The starting design was a 93-residue minibinder that laid its first helix across the strands and neighbouring loops of an HP0268 domain-containing protein from Helicobacter.

Target sequence: MENKEIKLAKESLKDSKSESISLAKMGEIVDKGGKNGAFFYLSKDNQEKDLKKLESFFKARKRNIMLRELRYNMDTKDYIYELHVL

Starting design: SLFRVDLEGLSPEEVFFQATFFISRLHVAAYYIRYLGSSEGVSFEEVARSYRKVRRRLREIARRLGGEDRQKVRLLLRELEREYRALREAAAQ

Predicted starting complex, target first:
């Protein structure tokens, strides 16, 4: 589970490739943030089951998560996730 | 920098994309100030400069578009104004 890779959103439409991050690494970043936690921007291409694994991973670590969609272009089908882990 | 934007040479779609991220960063910053008491990493001068750039470009794009696309940009403009105001109010506390 902790080695599960989560797809990150592109930060620019000009970017030719997207990156991934492991749940373990996300946990390290959140822990470094202390009580502030951390924010992540995730690709819509993550499967729902993987987002559920992400949720379970942080809930087991006593963190709250908030996930919402950002409509980043004028096409209503395209979006990214904004994830706050606190 | 979290709030720096470079909109030169960008298409309307690219501007819309960058504006969405900028609005999200305003939201996050307001949240941290209001509920966690932290303004770490927030340059309000940079925020104000970038806000004006994004607002101007979105207004220009809205004037050139029509129909549904114009309405989407107008909605994004309203979101921009709302989140910028929220951040300024949080900072004024």
């Amino acid at each position: 589970m902790e080695n599960k890779e989560i797809k990150l959103a592109k930060e620019s439409l000009k970017d030719s490739k997207s990156e991934s991050i492991s749940l373990a690494k996300m946990g390290e970043i959140v822990d470094k943030g202390g009580k502030n936690g951390a924010f992540f921007y995730l690709s819509k291409d993550n499967q729902e089951k993987d987002l559920k694994k992400l949720e379970s991973f942080f809930k087991a670590r006593k963190r709250n998560i908030m996930l919402r969609e950002l409509r980043y272009n004028m096409d209503t089908k395209d979006y990214i996730y904004e994830l706050h882990v606190l | 920098s979290l709030f720096r934007v470079d909109l030169e040479g960008l298409s309307p779609e690219e501007v819309f994309f960058q504006a969405t991220f900028f609005i999200s960063r305003l939201h996050v910053a307001a949240y941290y100030i209001r509920y966690l008491g932290s303004s770490e990493g927030v340059s309000f001068e940079e925020v104000a400069r970038s806000y004006r750039k994004v607002r101007r470009r979105l207004r220009e794009i809205a004037r050139r578009l029509g129909g549904e696309d114009r309405q989407k940009v107008r909605l994004l403009l309203r979101e921009l104004e709302r989140e910028y105001r929220a951040l300024r109010e949080a900072a004024a506390q």

The middle of that helix rested on the target's strands, with binder F21 against target Y41 and I80, binder S24 hydrogen-bonded to target Y41 and E82, and binder V28 against target F39. At one end, binder E14, F17 and Q18 met the target loop running from E11 to K14. At the other, binder Y31 and Y32 gathered around target H84. From the third helix, binder D69 and K72 reached target M74. All structures and outcomes described here were computed, and none was measured in a laboratory.

The first round tried L36->H, near the end of the binder's first helix, and its predicted affinity probably stayed level with that of the starting design. Leucine had only grazed target K35 and N36, whereas histidine lay against both and hydrogen-bonded to N36 and the backbone of K35. However, binder Y32 lost its hydrogen bonds to target H84 and the N36 backbone. The gains and losses may have cancelled, and the starting design remained the current lead.

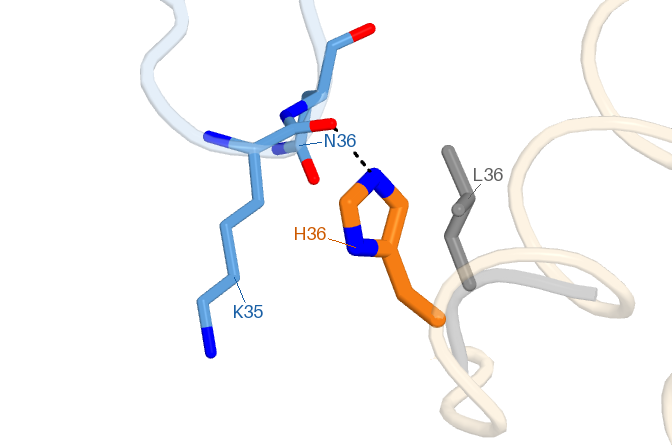
L36->H is shown with the old side chain in gray, the new one in orange, and target K35 and N36 in blue. The close-ups each come from a single predicted structure, whose polar contacts are dashed; the description keeps to bonds found in a majority of the models.

The V28->M variant was set against the current lead, and its modelled binding was about the same. Valine and methionine each rested on target F39 from the middle of the helix. The site appeared to tolerate a longer nonpolar side chain without rewarding it, so valine stayed.

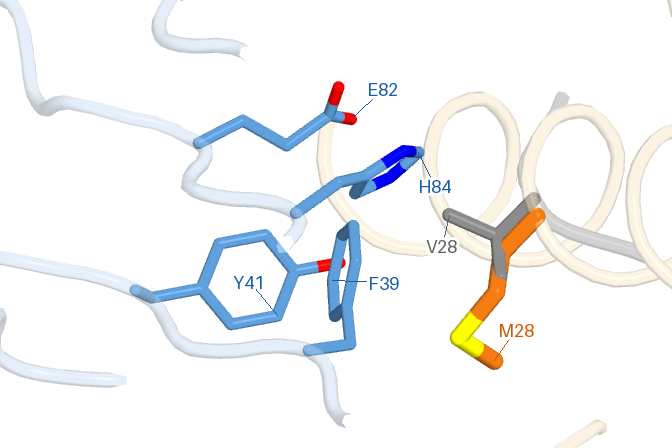
V28->M is shown beside target F39, Y41, E82 and H84.

With E14->W, early in the first helix, recognition of the target was predicted to deteriorate. Glutamate had lain against target L13 and K14, where its negative charge may have suited the nearby lysine. The tryptophan variant could not be placed reliably on the target, leaving no new contacts to explain the decline. It was set aside.

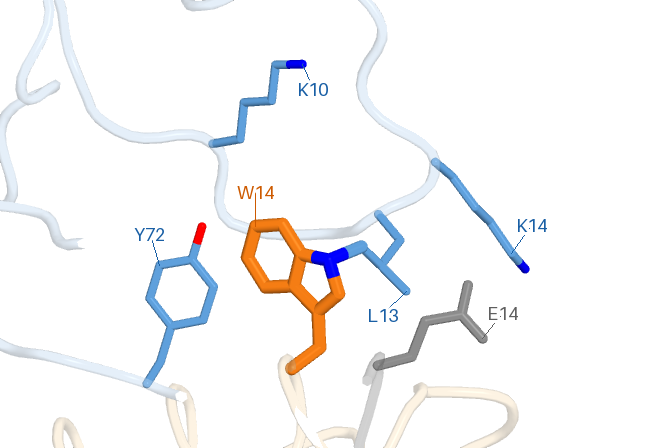
E14->W is shown with target K10, L13, K14 and Y72.

The next round made K72->N in the binder's third helix, and computed affinity probably sank below that of the current lead. Lysine had leaned on target M74 and hydrogen-bonded to its backbone. No dependable arrangement emerged for the variant, but asparagine plausibly lacked the reach and nonpolar surface that lysine's long stem offered to the methionine. The replacement was dropped.

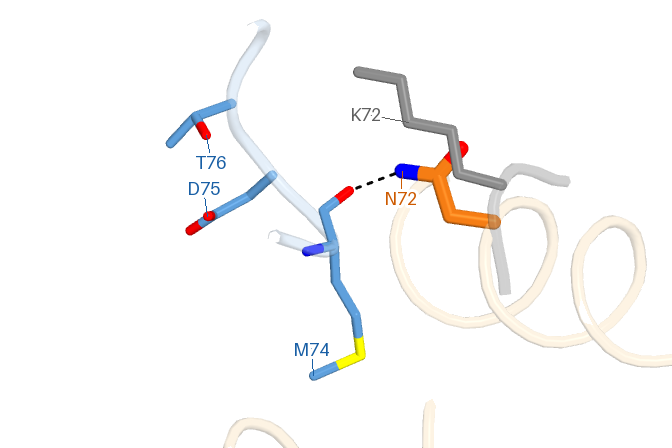
K72->N is shown near target M74, D75 and T76.

When F17->Y, in the first helix, was compared with the current lead, its predicted binding was far superior. Phenylalanine had sat among target E11, S12, L13 and Y72. Tyrosine exchanged the E11 contact for one with target K10 and hydrogen-bonded to that residue's backbone. Nearby, binder E14 moved off target K14 and formed hydrogen bonds to target S12 and the L13 backbone. The added hydroxyl probably anchored the loop while the ring kept its nonpolar contacts. This variant became the current lead.

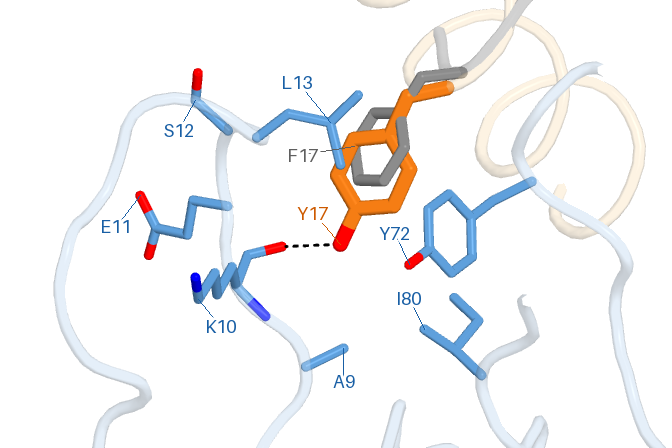
F17->Y is shown among target K10, E11, S12, L13 and Y72.

On making E13->V, a turn earlier in the helix, recognition was expected to deteriorate sharply. Glutamate had only brushed target L13, Y72 and M74, and valine brushed L13 alone. Binder E14 also lost its hydrogen bonds to the target loop, while binder S24 gained contact with target L70. These modest changes did not readily explain so large a decline. Glutamate was kept.

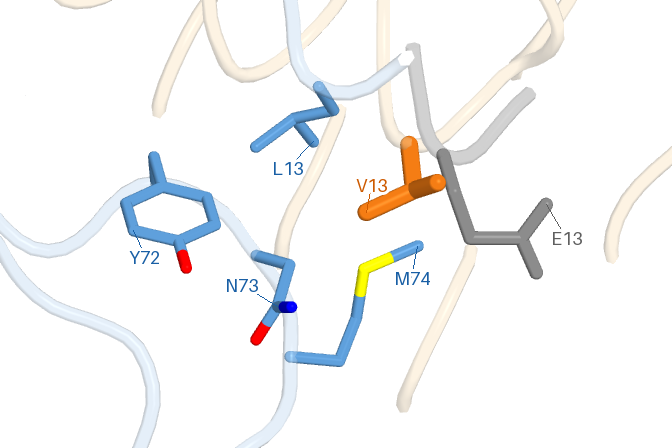
E13->V is shown with target L13, Y72, N73 and M74.

The predicted affinity of the Y32->H variant probably rose above that of the current lead. Histidine stayed against target N36 and H84 and preserved the hydrogen bond to H84, though in this model it gave up tyrosine's contact with target F39 and its bond to the N36 backbone. Binder R25 now reached F39, and binder S38 hydrogen-bonded to N36, so the smaller ring may have let its neighbours settle closer. Binder E14 lost its loop hydrogen bonds here too, suggesting that they were dispensable. H32 was carried forward with Y17.

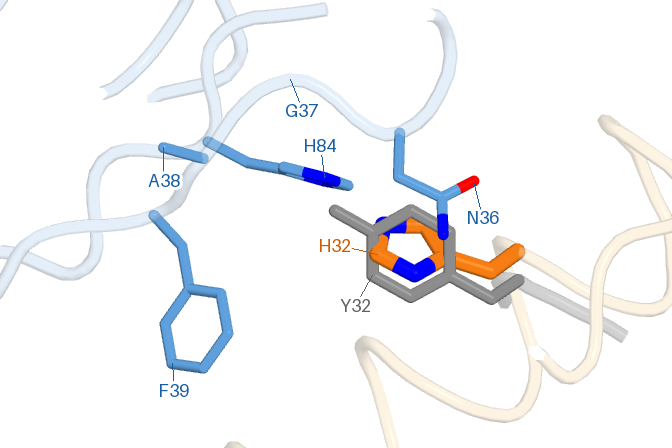
Y32->H is shown beside target N36, F39 and H84.

Set against this new lead, Q18->Y showed far inferior modelled binding. Glutamine had hydrogen-bonded from the first helix to the backbone of target E11. Tyrosine found no lasting partner, and neighbouring binder Y17 no longer lay against target K10. A slim, flexible amide apparently met this stretch of backbone in a way that a rigid ring could not, and glutamine stayed.

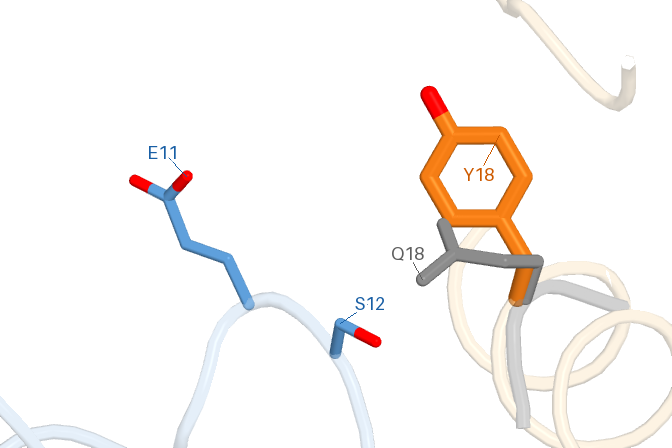
Q18->Y is shown with target E11 and S12.

With S38->N, in the binder loop after the first helix, recognition was predicted to continue essentially unaltered. Asparagine hydrogen-bonded to target N36, as serine had, and also rested against it, while binder E14 regained its loop hydrogen bonds. Either small polar side chain seemed adequate here, and the added contacts brought no clear benefit. The current lead kept serine.

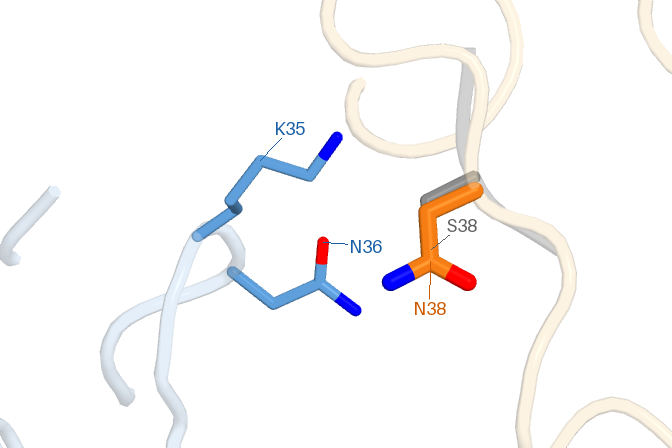
S38->N is shown next to target K35 and N36.

For Y31->Q, computed affinity probably stayed level with that of the current lead. Tyrosine had spread from the first helix over target M66, H84 and L86. Glutamine let go of L86 and added a hydrogen bond to H84, but binder H32 lost its own bond to that histidine, and binder S38 lost its bond to target N36. As in the first round, a new hydrogen bond seemed to come at its neighbours' expense. Tyrosine was retained.

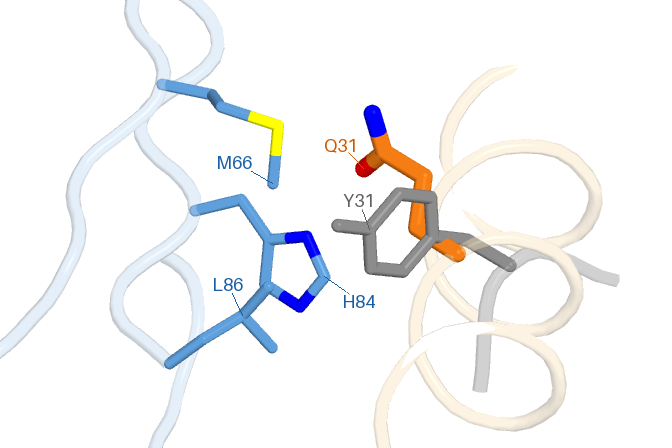
Y31->Q is shown against target M66, H84 and L86.

The F21->R variant was then weighed against the current lead, and its predicted binding was far inferior. Phenylalanine had covered Y41 and I80 on the target's strands. Arginine still touched I80, and it formed a salt bridge with target E11 and a hydrogen bond to the backbone of target K10. Yet the Y41 contact vanished, as did the packing of binder Y17 against K10 and binder T20 against target L70. The polar links apparently could not make up for the lost aromatic fit, so the replacement was rejected.

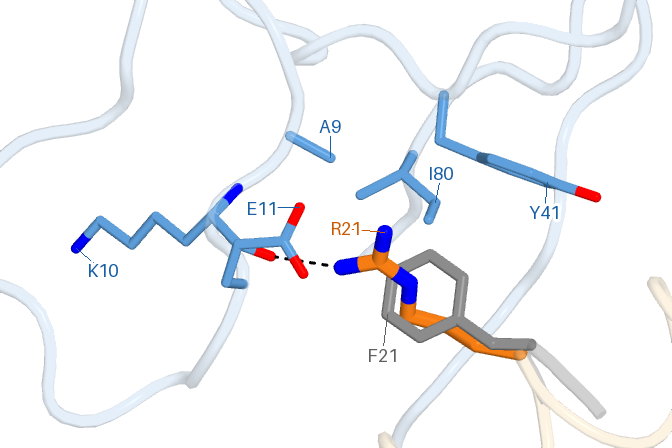
F21->R is shown among target K10, E11, Y41 and I80.

Once V28->R was made, recognition was expected to deteriorate severely. In the current lead, valine touched target F39 and H84. Arginine kept only F39, and binder R25 lost its hold on that ring. Since methionine had been tolerated earlier, length alone seemed an unlikely cause. More plausibly, a positive charge was ill suited to this nonpolar site so near binder R25. Valine again stayed.

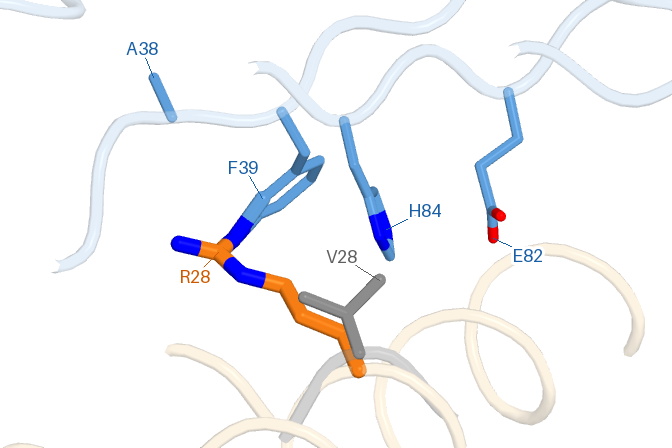
V28->R is shown with target A38, F39, E82 and H84.

The modelled affinity of the K72->F variant probably climbed above that of the current lead. Phenylalanine gave up lysine's hydrogen bond to the backbone of target M74 but lay along target Y72, N73 and M74. Binder E68 also gained contact with that methionine, while binder F16 withdrew from target Y72 and M74. Taken with the asparagine result, this suggested that the loop valued broad nonpolar contact over a polar tip. F72 joined Y17 and H32 in the current lead.

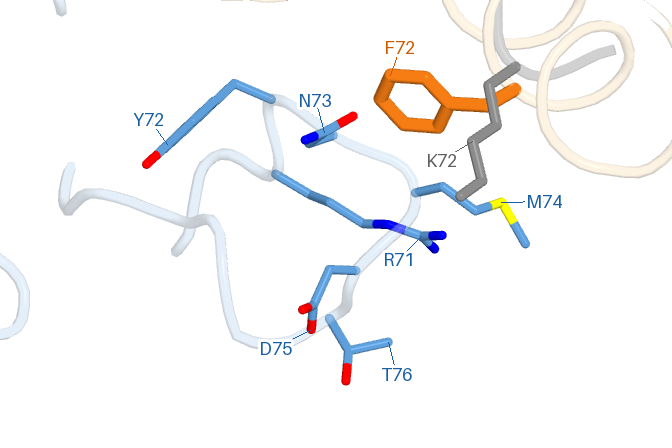
K72->F is shown alongside target Y72, N73 and M74.

Compared with that lead, Y17->V was far inferior in predicted binding. Tyrosine had nestled among target K10, S12, L13 and Y72 while bonding to the K10 backbone. The variant's position on the target was uncertain, so its contacts could not be read. Valine offered neither the ring shared by phenylalanine and tyrosine nor the hydroxyl, and presumably left the site underfilled. Tyrosine was kept.

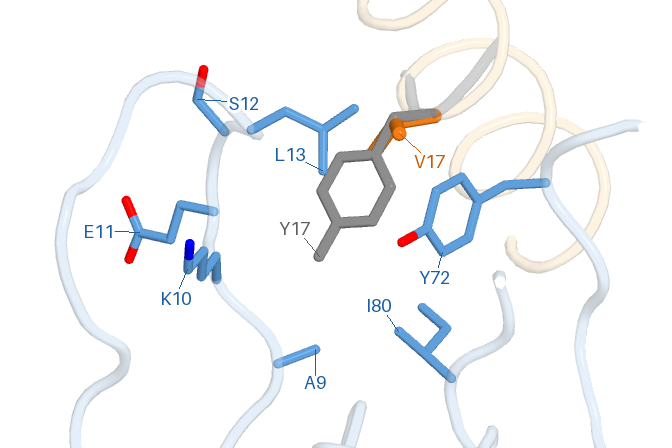
Y17->V is laid onto the earlier design's pose, with target K10, S12, L13 and Y72.

When E14->W was tried again, now on the current lead, recognition was predicted to deteriorate greatly. Glutamate made only glancing contact with target L13 and K14 in this design, whereas tryptophan pressed against both and against target S12. Far along the helix, binder H32 lost its hydrogen bonds to target H84 and the N36 backbone, both present in this lead. Bulk at one end may have shifted the helix enough to loosen the other. Glutamate remained.

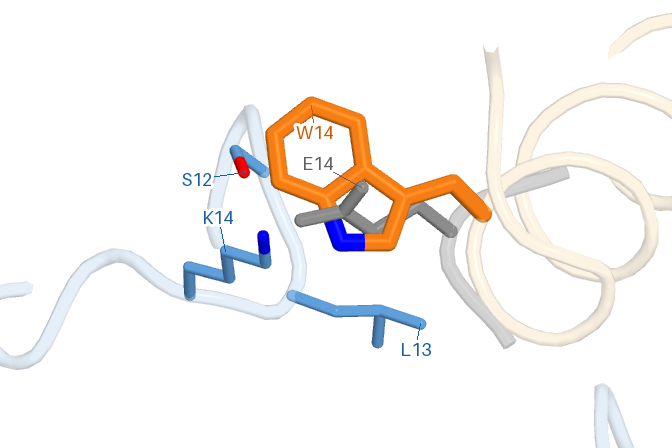
E14->W is shown beside target S12, L13 and K14.

With F21->D, computed affinity probably sank far below that of the current lead. The ring that had rested on target Y41 and I80 was gone, and no trustworthy placement was found for the variant. Arginine had also fared badly here, so the likely difficulty was putting a charge of either sign in place of an aromatic group. Phenylalanine stayed.

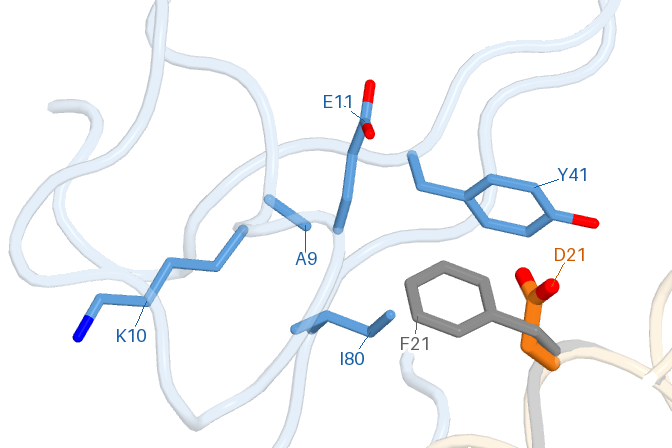
F21->D is laid onto the earlier design's pose, with target K10, E11, Y41 and I80.

The best design overall was F17->Y + Y32->H + K72->F. Its interface was modelled with confidence, and its predicted binding was far better than that of the starting design.

Final design: SLFRVDLEGLSPEEVFYQATFFISRLHVAAYHIRYLGSSEGVSFEEVARSYRKVRRRLREIARRLGGEDRQFVRLLLRELEREYRALREAAAQ

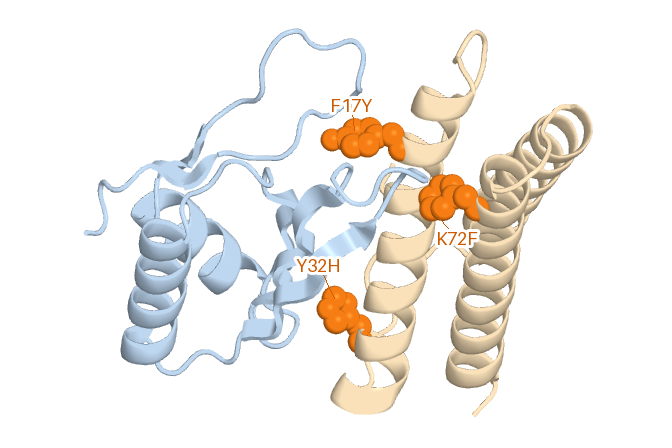
The whole final complex is shown with the target in pale blue, the binder in pale orange, and the side chains from F17->Y + Y32->H + K72->F as orange spheres.

For this target, the predictions favored a helix held by well-placed aromatic side chains. Binder position 17 did best with tyrosine, whose ring met target L13 and Y72 while it bonded to the target's K10 backbone. Position 21 favored phenylalanine over target Y41 and I80, and position 72 added support from the third helix with a phenylalanine beside target M74. Position 28 accepted nonpolar valine or methionine against target F39.

Around these, the predictions favored compact polar partners: binder Q18 for the backbone of target E11, and histidine over tyrosine at position 32 for target N36 and H84. Binder S24 bonded to target Y41 and E82 in both the starting and final designs, though it was never varied. Positions 31, 36 and 38 tolerated the polar alternatives tried, without gain. The changes to avoid in the binder were a charge at 21, arginine at 28, a small side chain at 17, asparagine at 72, bulky rings at 14 or 18, and valine in place of E13. Extra hydrogen bonds or a salt bridge were not enough by themselves to improve predicted binding, so each had to be weighed against the contacts it displaced.